Antibody Fv variants against a MarR family regulator

The target was a MarR family DNA-binding transcriptional regulator from Desulfobacterales.

Target sequence: MLISLISRIRDKANRFITAELSQHGIKGLAPVHGDLLVALLIHSELTMKEIADILDRKKSTVTTLVDKLITLGYASKRQDEMDGRSWRIFLTPAGKALQGDLIDISEKLMEKIYRGVPEADRREVTRILNGINTHWEP

Starting Fv, numbered sequentially along each chain: VH: QVQLVQSGAEVKKPGASVKVSCKASGYTFTYHDINWVRQAPGQGLEWMGDIFPLFGLPQYDKKFQGRVTMTRDTSISTAYMELSRLRSDDTAVYYCARGMRVDPDSHRRAVWGQGTTVTVSS VL: DIQMTQSPSFLSASVGDRVTITCRASQGIRKFLAWYQQKPEKAPKRLIYAADKLESGVPSRFSGSGSGTEFTLTISSLQPEDFATYYCQQVANYPVTFGQGTKLEIK

Backbone model:
């Protein structure tokens, strides 16, 4: 019941984000790339391990996501100054310019999710979902 | 109407600092980067750096690193560029410019301020 | 840094002419290139973004093409208001860089 509801809401959100990316003229990206872009915006640059930890994903999945951004020209890499065997990933000017689109899409999504939901309930939903997420590891 | 309005012309002596303001209106200030570009008399365009107002994190061209500071005040939708230790070759028109992404509507298209003339002379 | 080299630096043409300005990048920039027009005492105005996409409100006589390292701006039939200086700009890598400019004057 709960898991099915969460899954249906996620699927609706992903379809909405995909449609908005298309309307913004952004090609080749999926909703999951949004999380990667936000991580690189907040942290300026990250190693592949740090990205995997932040996104909570396998290294192979992170490699695929990062390679897509590099191929599209939204991200680039350089050797780590302290460890020449690791790469640090960062956004290009074109990638950084997507911030405004990502913020616009996120705000439209939140408006759609919370339509008709009182503000007090919105805070409570966030509190409950964060609680579930954080105590998953007993 | 999307608009960037810059502060007025400045005359400075070598060694001084200048702080140029860029007030945004007609759009959500925190959604778009602000770029600073200068143009010396009779010369081309030179990118100095950018800042994204939401996070306040600037990126500078190496040429200006250590002399330039880009900031913003989101409460008044205003970006600032301060250039220190001025030299005569810093004489230029300084522009602020909003983000260059695809324009699905007029609120996201490239917009430039009117420019601020900074003259550095003894 | 990515150097952007425009050709020609100076161009003299008549109203009604077809004009082509080229821009070469020192390394591949995909389609992360814009074209700007600047008139004396005025701020630059973006004409083309993403190499070949026309900015809203820009006349259709302007067009852009290219990818990688070679790019062109074309004005199909030059008008009196088109006499200006034109710049290309890359946004593929930091620092953002411009070409040196092409001054287009009336013959």
């Amino acid at each position: 019941m709960l898991i099915s509801l969460i899954s249906r809401i996620r699927d609706k959100a992903n379809r909405f984000i995909t449609a908005e990316l298309s309307q913004h003229g952004i090609k080749g990206l999926a909703p999951v790339h949004g999380d990667l872009l936000v991580a690189l915006l907040i942290h300026s640059e990250l190693t592949m391990k740090e990205i995997a930890d932040i996104l909570d994903r396998k290294k192979s999945t992170v490699t695929t996501l990062v390679d897509k951004l590099i191929t599209l020209g939204y991200a680039s890499k350089r050797q780590d100054e302290m460890d020449g065997r690791s790469w640090r990933i960062f956004l290009t000017p074109a990638g950084k310019a997507l911030q405004g689109d990502l913020i616009d899409i996120s705000e439209k999504l939140m408006e759609k999710i919370y339509r008709g939901v009182p503000e007090a309930d919105r805070r409570e939903v966030t509190r409950i979902l964060n609680g579930i997420n954080t105590h998953w590891e007993p | 109407q999307v608009q960037l309005v810059q502060s007025g012309a400045e005359v400075k002596k070598p060694g001084a600092s200048v702080k140029v303001s860029c007030k945004a209106s007609g759009y959500t200030f925190t959604y778009h980067d602000i770029n600073w570009v200068r143009q010396a008399p009779g010369q081309g365009l030179e990118w100095m750096g950018d800042i994204f107002p939401l996070f306040g994190l600037p990126q500078y061209d190496k040429k200006f690193q250590g002399r330039v500071t880009m900031t913003r005040d989101t409460s008044i939708s205003t970006a600032y560029m301060e250039l220190s230790r001025l030299r005569s070759d810093d004489t230029a028109v300084y522009y602020c410019a909003r983000g260059m992404r695809v324009d699905p509507d007029s609120h996201r298209r490239a917009v430039w301020g009117q420019g601020t003339t900074v003259t550095v002379s003894s | 840094d990515i150097q952007m080299t425009q050709s020609p630096s100076f161009l003299s043409a008549s109203v009604g002419d077809r004009v082509t300005i080229t821009c070469r990048a020192s390394q591949g920039i995909r389609k992360f290139l814009a074209w700007y027009q600047q008139k004396p005492e005025k701020a630059p105005k973006r004409l083309i973004y993403a190499a070949d996409k026309l900015e809203s409100g820009v006349p259709s006589r302007f067009s852009g093409s290219g990818s990688g390292t070679e790019f062109t701006l074309t004005i199909s039939s030059l008008q009196p208001e088109d006499f200006a200086t034109y710049y290309c700009q890359q946004v593929a890598n930091y620092p953002v860089t411009f070409g040196q400019g092409t001054k287009l004057e009336i013959k």

All structures and binding outcomes here were computed, and none was measured.

The first substitution was heavy-chain D50E, and predicted binding worsened. Asp50 had only grazed target Lys96, and the glutamate variant could not be placed reliably on the target. Since the charge was unchanged, the extra length may have fitted poorly. The starting design remained the template.

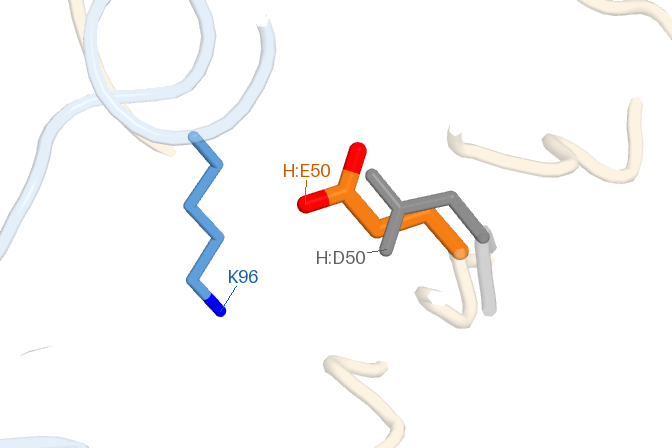
Heavy-chain D50E beside target Lys96, with the old side chain in gray, the new one in orange and the target in blue. Here and below, any dashes link polar atoms that lie close in one sampled model; only those that persist from model to model count as bonds in the text.

With light-chain N93I, predicted binding weakened sharply. Asn93, in CDR-L3, had brushed target Thr92 and Pro93, and isoleucine left the binding pose uncertain. Such slight contacts did not explain so large a loss, and Asn93 stayed.

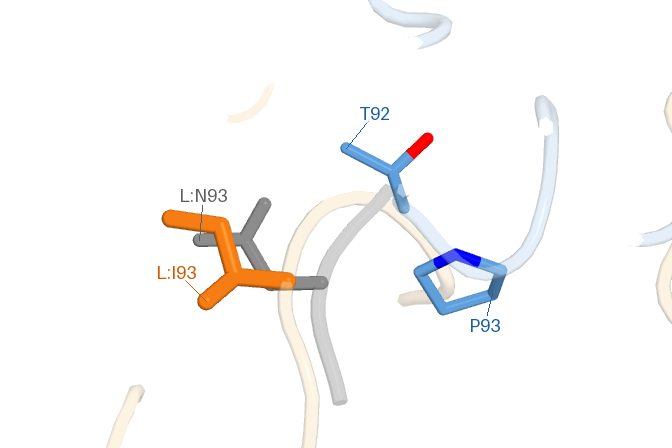
Light-chain N93I beside target Thr92 and Pro93.

When light-chain A92H was made, binding was expected to be far poorer. Ala92 had also made only marginal contact with target Thr92 and Pro93. No dependable pose emerged with histidine, perhaps because the loop had little room for a ring. Alanine was kept.

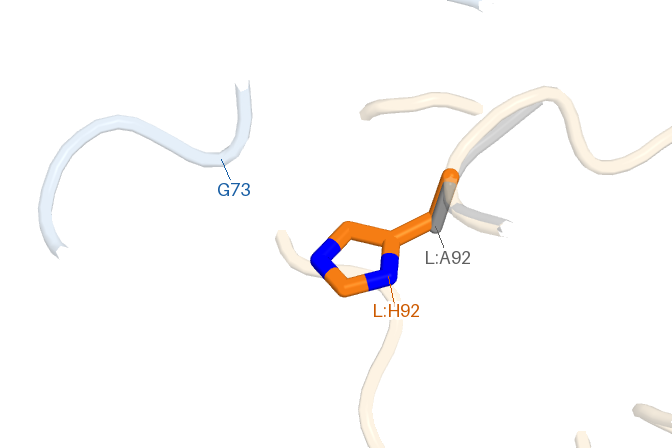
Light-chain A92H near target Gly73.

In a word, the prediction for heavy-chain T30M was worse. Thr30, in CDR-H1, had just reached target Ile103. The methionine variant had no reliable pose, so contacts offered no explanation, and the template was unchanged.

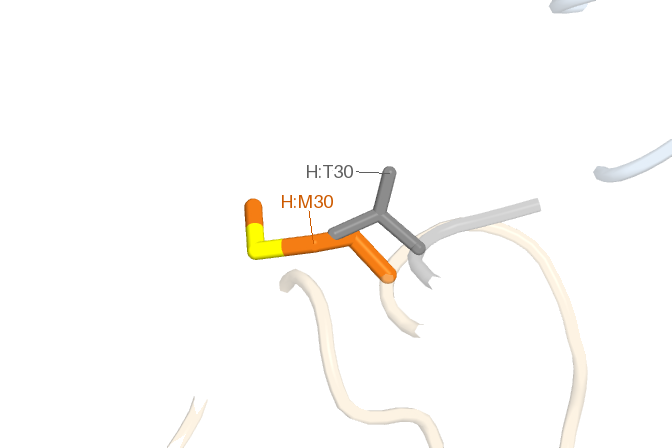
Heavy-chain T30M, with no target residue close enough to draw.

Once heavy-chain L54Y was in place, the Fv was predicted to bind more tightly. Leu54, in CDR-H2, had skimmed target Ile103, whereas tyrosine packed against it, probably because a broad ring covered this hydrophobic side chain better. Heavy-chain Tyr31 and Arg108 also gained packing against target Asp104 and Asp101, respectively. This variant became the template.

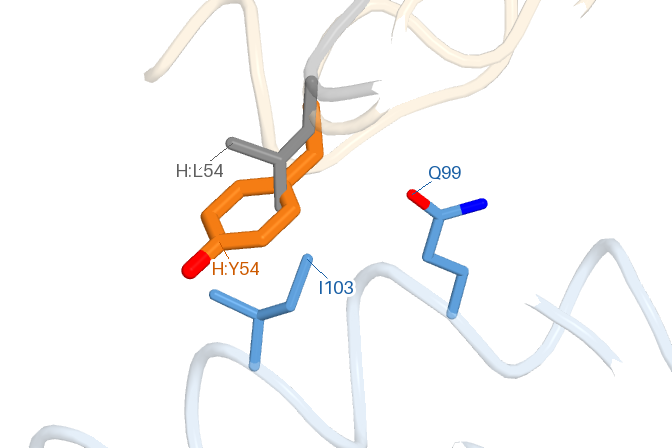
Heavy-chain L54Y beside target Gln99 and Ile103.

As for light-chain V91Y, modelled binding was looser than the template's. Tyrosine preserved the backbone hydrogen bond that Val91 had made with target Ala94 and added packing there. However, heavy-chain Arg101 lost its packing against target Ala97, as did heavy-chain Arg108 against target Asp101. The added bulk may have disturbed the fit elsewhere, and valine stayed.

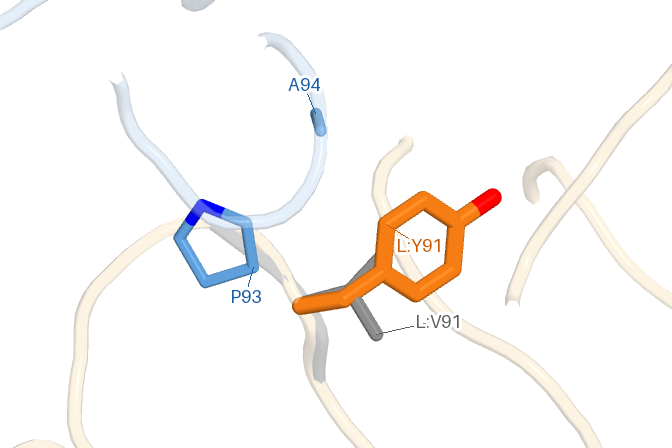
Light-chain V91Y beside target Pro93 and Ala94.

Next came light-chain Y94R, for which predicted binding worsened greatly. Tyr94, in CDR-L3, had rested against target Thr92, Pro93 and Lys96, while arginine gave no trustworthy pose. Trading a ring for a flexible positive side chain beside a lysine was a plausible cause. The substitution was dropped.

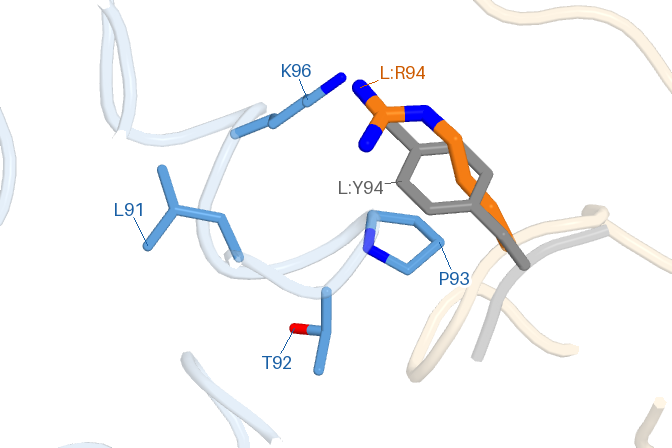
Light-chain Y94R laid onto the earlier design's pose, with target Leu91, Thr92, Pro93 and Lys96.

With light-chain Y94D, computed binding fell steeply, and the pose was again uncertain. Aspartate could in principle have paired with target Lys96, but it offered little surface to replace the ring against target Thr92 and Pro93. The failure of both charges suggested that packing mattered more here. The template stood.

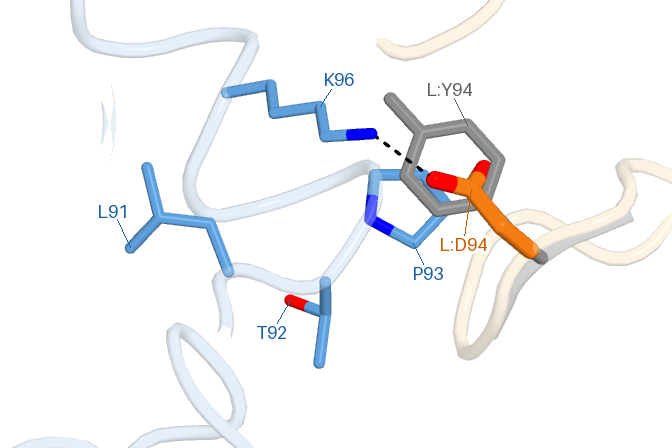
Light-chain Y94D with target Leu91, Thr92, Pro93 and Lys96.

When heavy-chain F52Y was made, binding was expected to be comparable. Phe52, in CDR-H2, had lain against target Gln99. Tyrosine also reached target Lys96 and Ala97 and hydrogen-bonded to the Ala97 backbone, while heavy-chain Arg108 lost its packing against target Asp101. The gains and the loss may have cancelled, and Phe52 was retained.

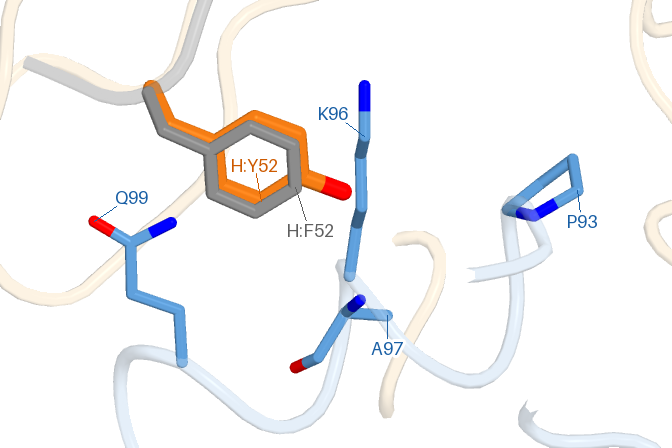
Heavy-chain F52Y with target Pro93, Lys96, Ala97 and Gln99.

Summed up in a word, the modelled effect of heavy-chain Y54I was unfavorable. Where tyrosine had packed against target Ile103, isoleucine only grazed it and Gln99, and heavy-chain Arg108 again lost packing with target Asp101. Leucine and isoleucine both seemed to lack the ring's reach, so Tyr54 stayed.

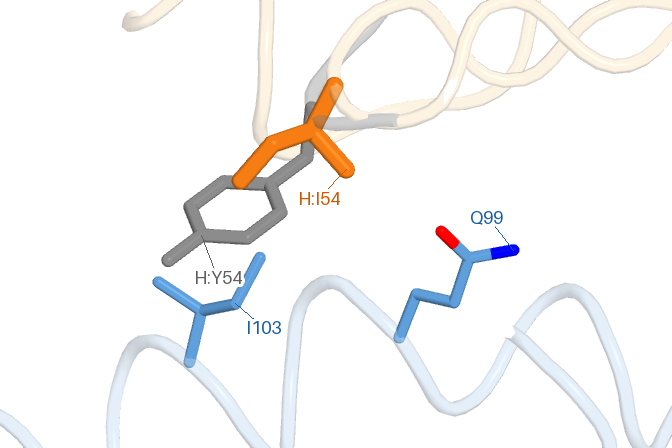
Heavy-chain Y54I beside target Gln99 and Ile103.

Once heavy-chain R108V was introduced, the Fv was predicted to bind more loosely. Arg108, in CDR-H3, had packed against target Asp101 and formed a salt bridge with it, whereas valine made no lasting contact. Heavy-chain Asp33 gained a hydrogen bond to target Gln99, but those from heavy-chain Arg101 to target His24 and from light-chain Val91 to target Ala94 disappeared. Losing the charge pair probably contributed, and Arg108 was kept.

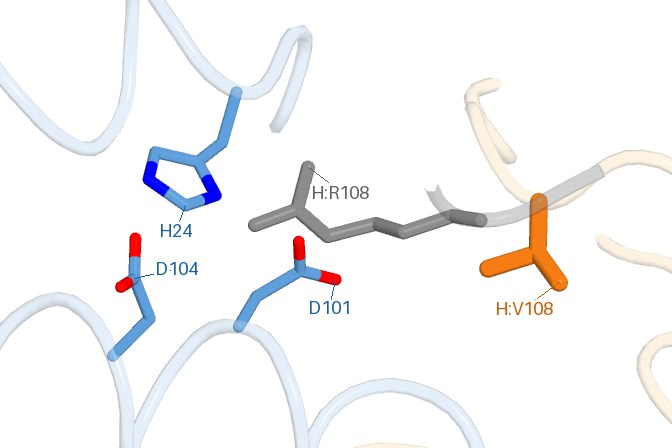
Heavy-chain R108V with target His24, Asp101 and Asp104.

Regarding light-chain R30Y, modelled binding was much looser. Arg30, in CDR-L1, had hydrogen-bonded to the backbone of target Ile70 and Thr71 and lain against Gly73. The variant had no credible pose. Arginine can donate to several carbonyls at a helix end, a role tyrosine presumably could not fill. Arg30 remained.

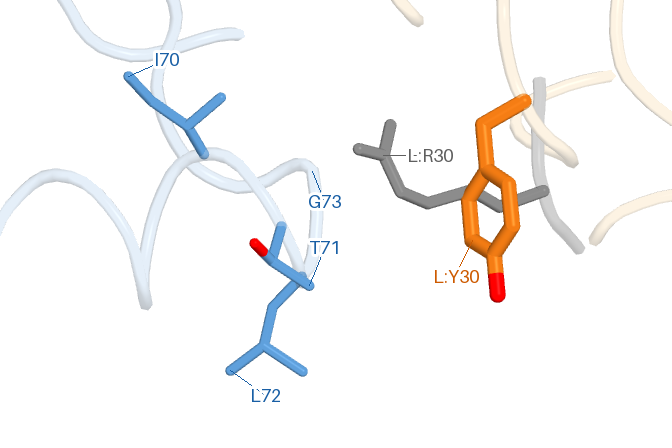
Light-chain R30Y with target Ile70, Thr71, Leu72 and Gly73.

The next substitution was light-chain F32N, and predicted binding became far worse. Phe32, in CDR-L1, had covered target Gly73 and Ala94, while asparagine scarcely reached Ala94. Heavy-chain Tyr31 shifted its packing from target Glu107 to Gly100, and heavy-chain Arg101 and Arg108 each lost a contact. A small polar group apparently could not cover these small target residues, and the variant was set aside.

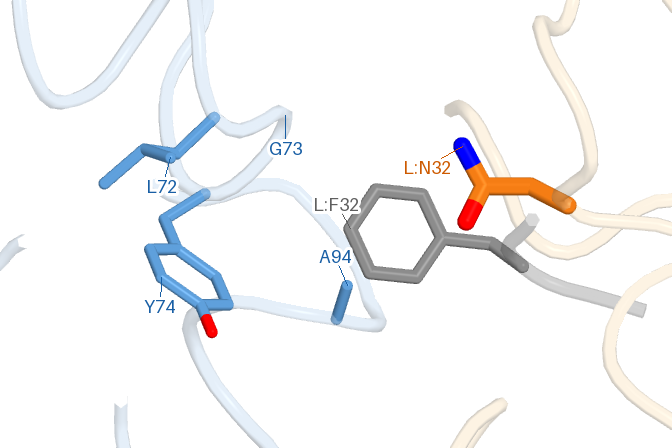
Light-chain F32N with target Leu72, Gly73, Tyr74 and Ala94.

With light-chain F32V, computed binding weakened greatly. Valine kept the contact with target Gly73 but not Ala94. Light-chain Arg30 gained packing against target Thr71, and heavy-chain Arg108 lost it against target Asp101. Hydrophobicity without a ring's breadth appeared insufficient, so Phe32 stayed.

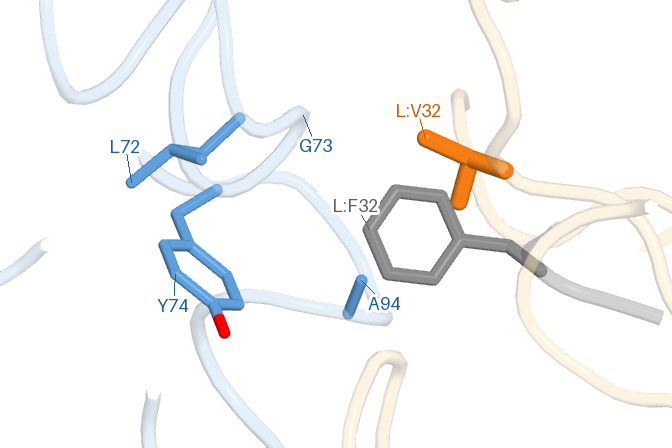
Light-chain F32V with target Leu72, Gly73, Tyr74 and Ala94.

When heavy-chain R101Y was made, binding was expected to be better. Arg101, in CDR-H3, had formed a salt bridge with target Asp101, hydrogen-bonded to the target His24 backbone and touched Ala97. Tyrosine exchanged all three for packing against target Pro93. Elsewhere, heavy-chain Tyr31 moved its packing from target Glu107 to Gly100, light-chain Arg30 switched a hydrogen bond from target Ile70 to Leu72, and heavy-chain Arg108 lost packing with target Asp101. A ring against proline may have been worth more than polar contacts that compete with water. This variant, still carrying Tyr54, became the template.

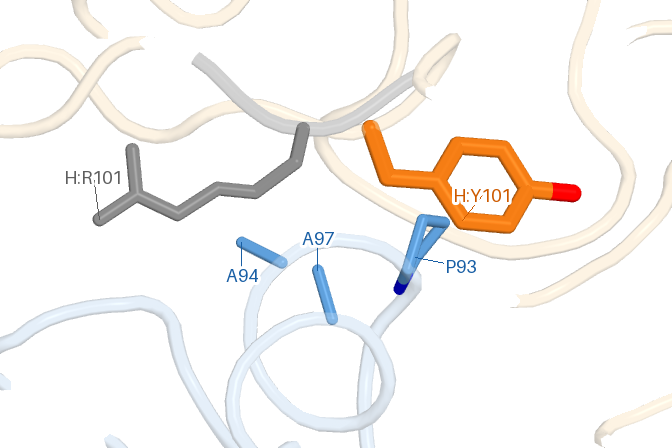
Heavy-chain R101Y, with the old binder laid onto the new pose beside target Pro93, Ala94 and Ala97.

In a word, the prediction for light-chain Y94F was better. Phenylalanine met target Thr92, Pro93 and Lys96 as tyrosine had. In the heavy chain, Asp33 gained a salt bridge with target Lys96, Phe52 reached target Gly100, and Tyr54 hydrogen-bonded to target Glu107. Light-chain Arg30 lost its contacts with target Leu72. Removing the hydroxyl may have eased burial of the ring or let the lysine reposition. The substitution joined the template.

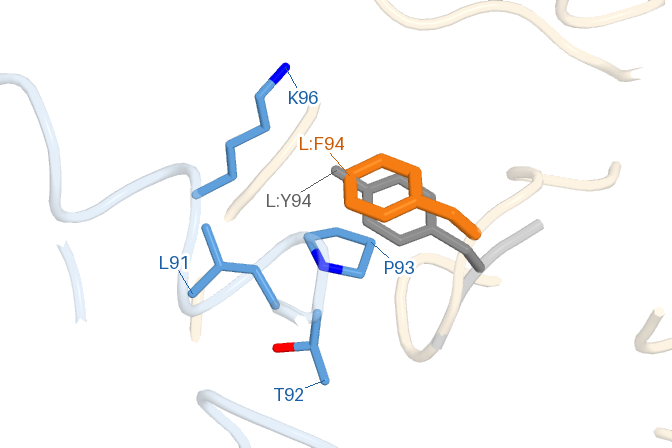
Light-chain Y94F with target Leu91, Thr92, Pro93 and Lys96.

Once light-chain F94W was in place, the Fv was predicted to bind more loosely. Tryptophan kept phenylalanine's contacts, reached target Phe90 and hydrogen-bonded to the target Leu91 backbone. Heavy-chain Asp33 and Phe55 gained contacts with target Gln99 and Ile42, respectively, while heavy-chain Phe52 lost target Gly100. These changes, mostly gains, did not explain the decline. Phe94 was retained.

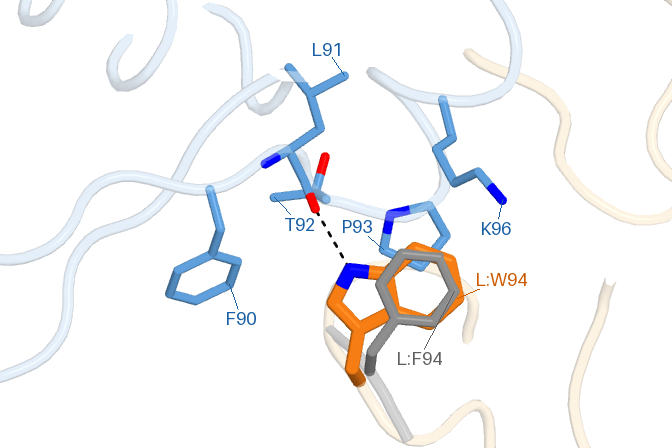
Light-chain F94W with target Phe90, Leu91, Thr92, Pro93 and Lys96.

The best design combined heavy-chain L54Y/R101Y with light-chain Y94F. It was predicted to bind far better than the start, and its interface was modelled with confidence.

Final sequence: VH: QVQLVQSGAEVKKPGASVKVSCKASGYTFTYHDINWVRQAPGQGLEWMGDIFPYFGLPQYDKKFQGRVTMTRDTSISTAYMELSRLRSDDTAVYYCARGMYVDPDSHRRAVWGQGTTVTVSS VL: DIQMTQSPSFLSASVGDRVTITCRASQGIRKFLAWYQQKPEKAPKRLIYAADKLESGVPSRFSGSGSGTEFTLTISSLQPEDFATYYCQQVANFPVTFGQGTKLEIK

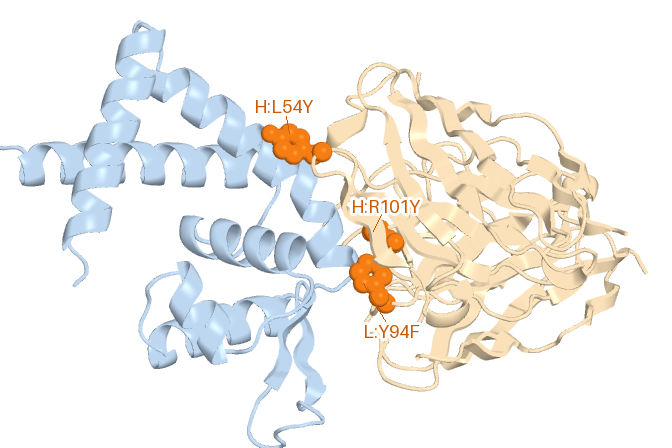
The whole final complex, with the target in pale blue, the binder in pale orange and side chains that differ from the start as orange spheres.

Overall, the predictions favored aromatic rings of suitable size. Around target Pro93 and Lys96, they preferred tyrosine at heavy-chain 101 and phenylalanine at light-chain 94. Phenylalanine also suited light-chain 32, over target Gly73 and Ala94. Against target Ile103, they preferred tyrosine at heavy-chain 54, alongside heavy-chain Tyr31, Phe52 and Phe55, with tyrosine about equally acceptable at 52. Among charged residues, they favored light-chain Arg30 for the backbone of target Ile70 and Thr71, heavy-chain Arg108 for target Asp101, and heavy-chain Asp50, which joined heavy-chain Asp33 in pairing with target Lys96.

The predictions argued most strongly against a charge at light-chain 94, a smaller side chain at light-chain 32, and light-chain R30Y, A92H or N93I. They also disfavored aliphatic residues at heavy-chain 54 and 108 and the longer side chains tried at heavy-chain 30 and 50. Tyrosine at light-chain 91 and tryptophan at light-chain 94 were best avoided too, since both added local contacts yet weakened predicted binding.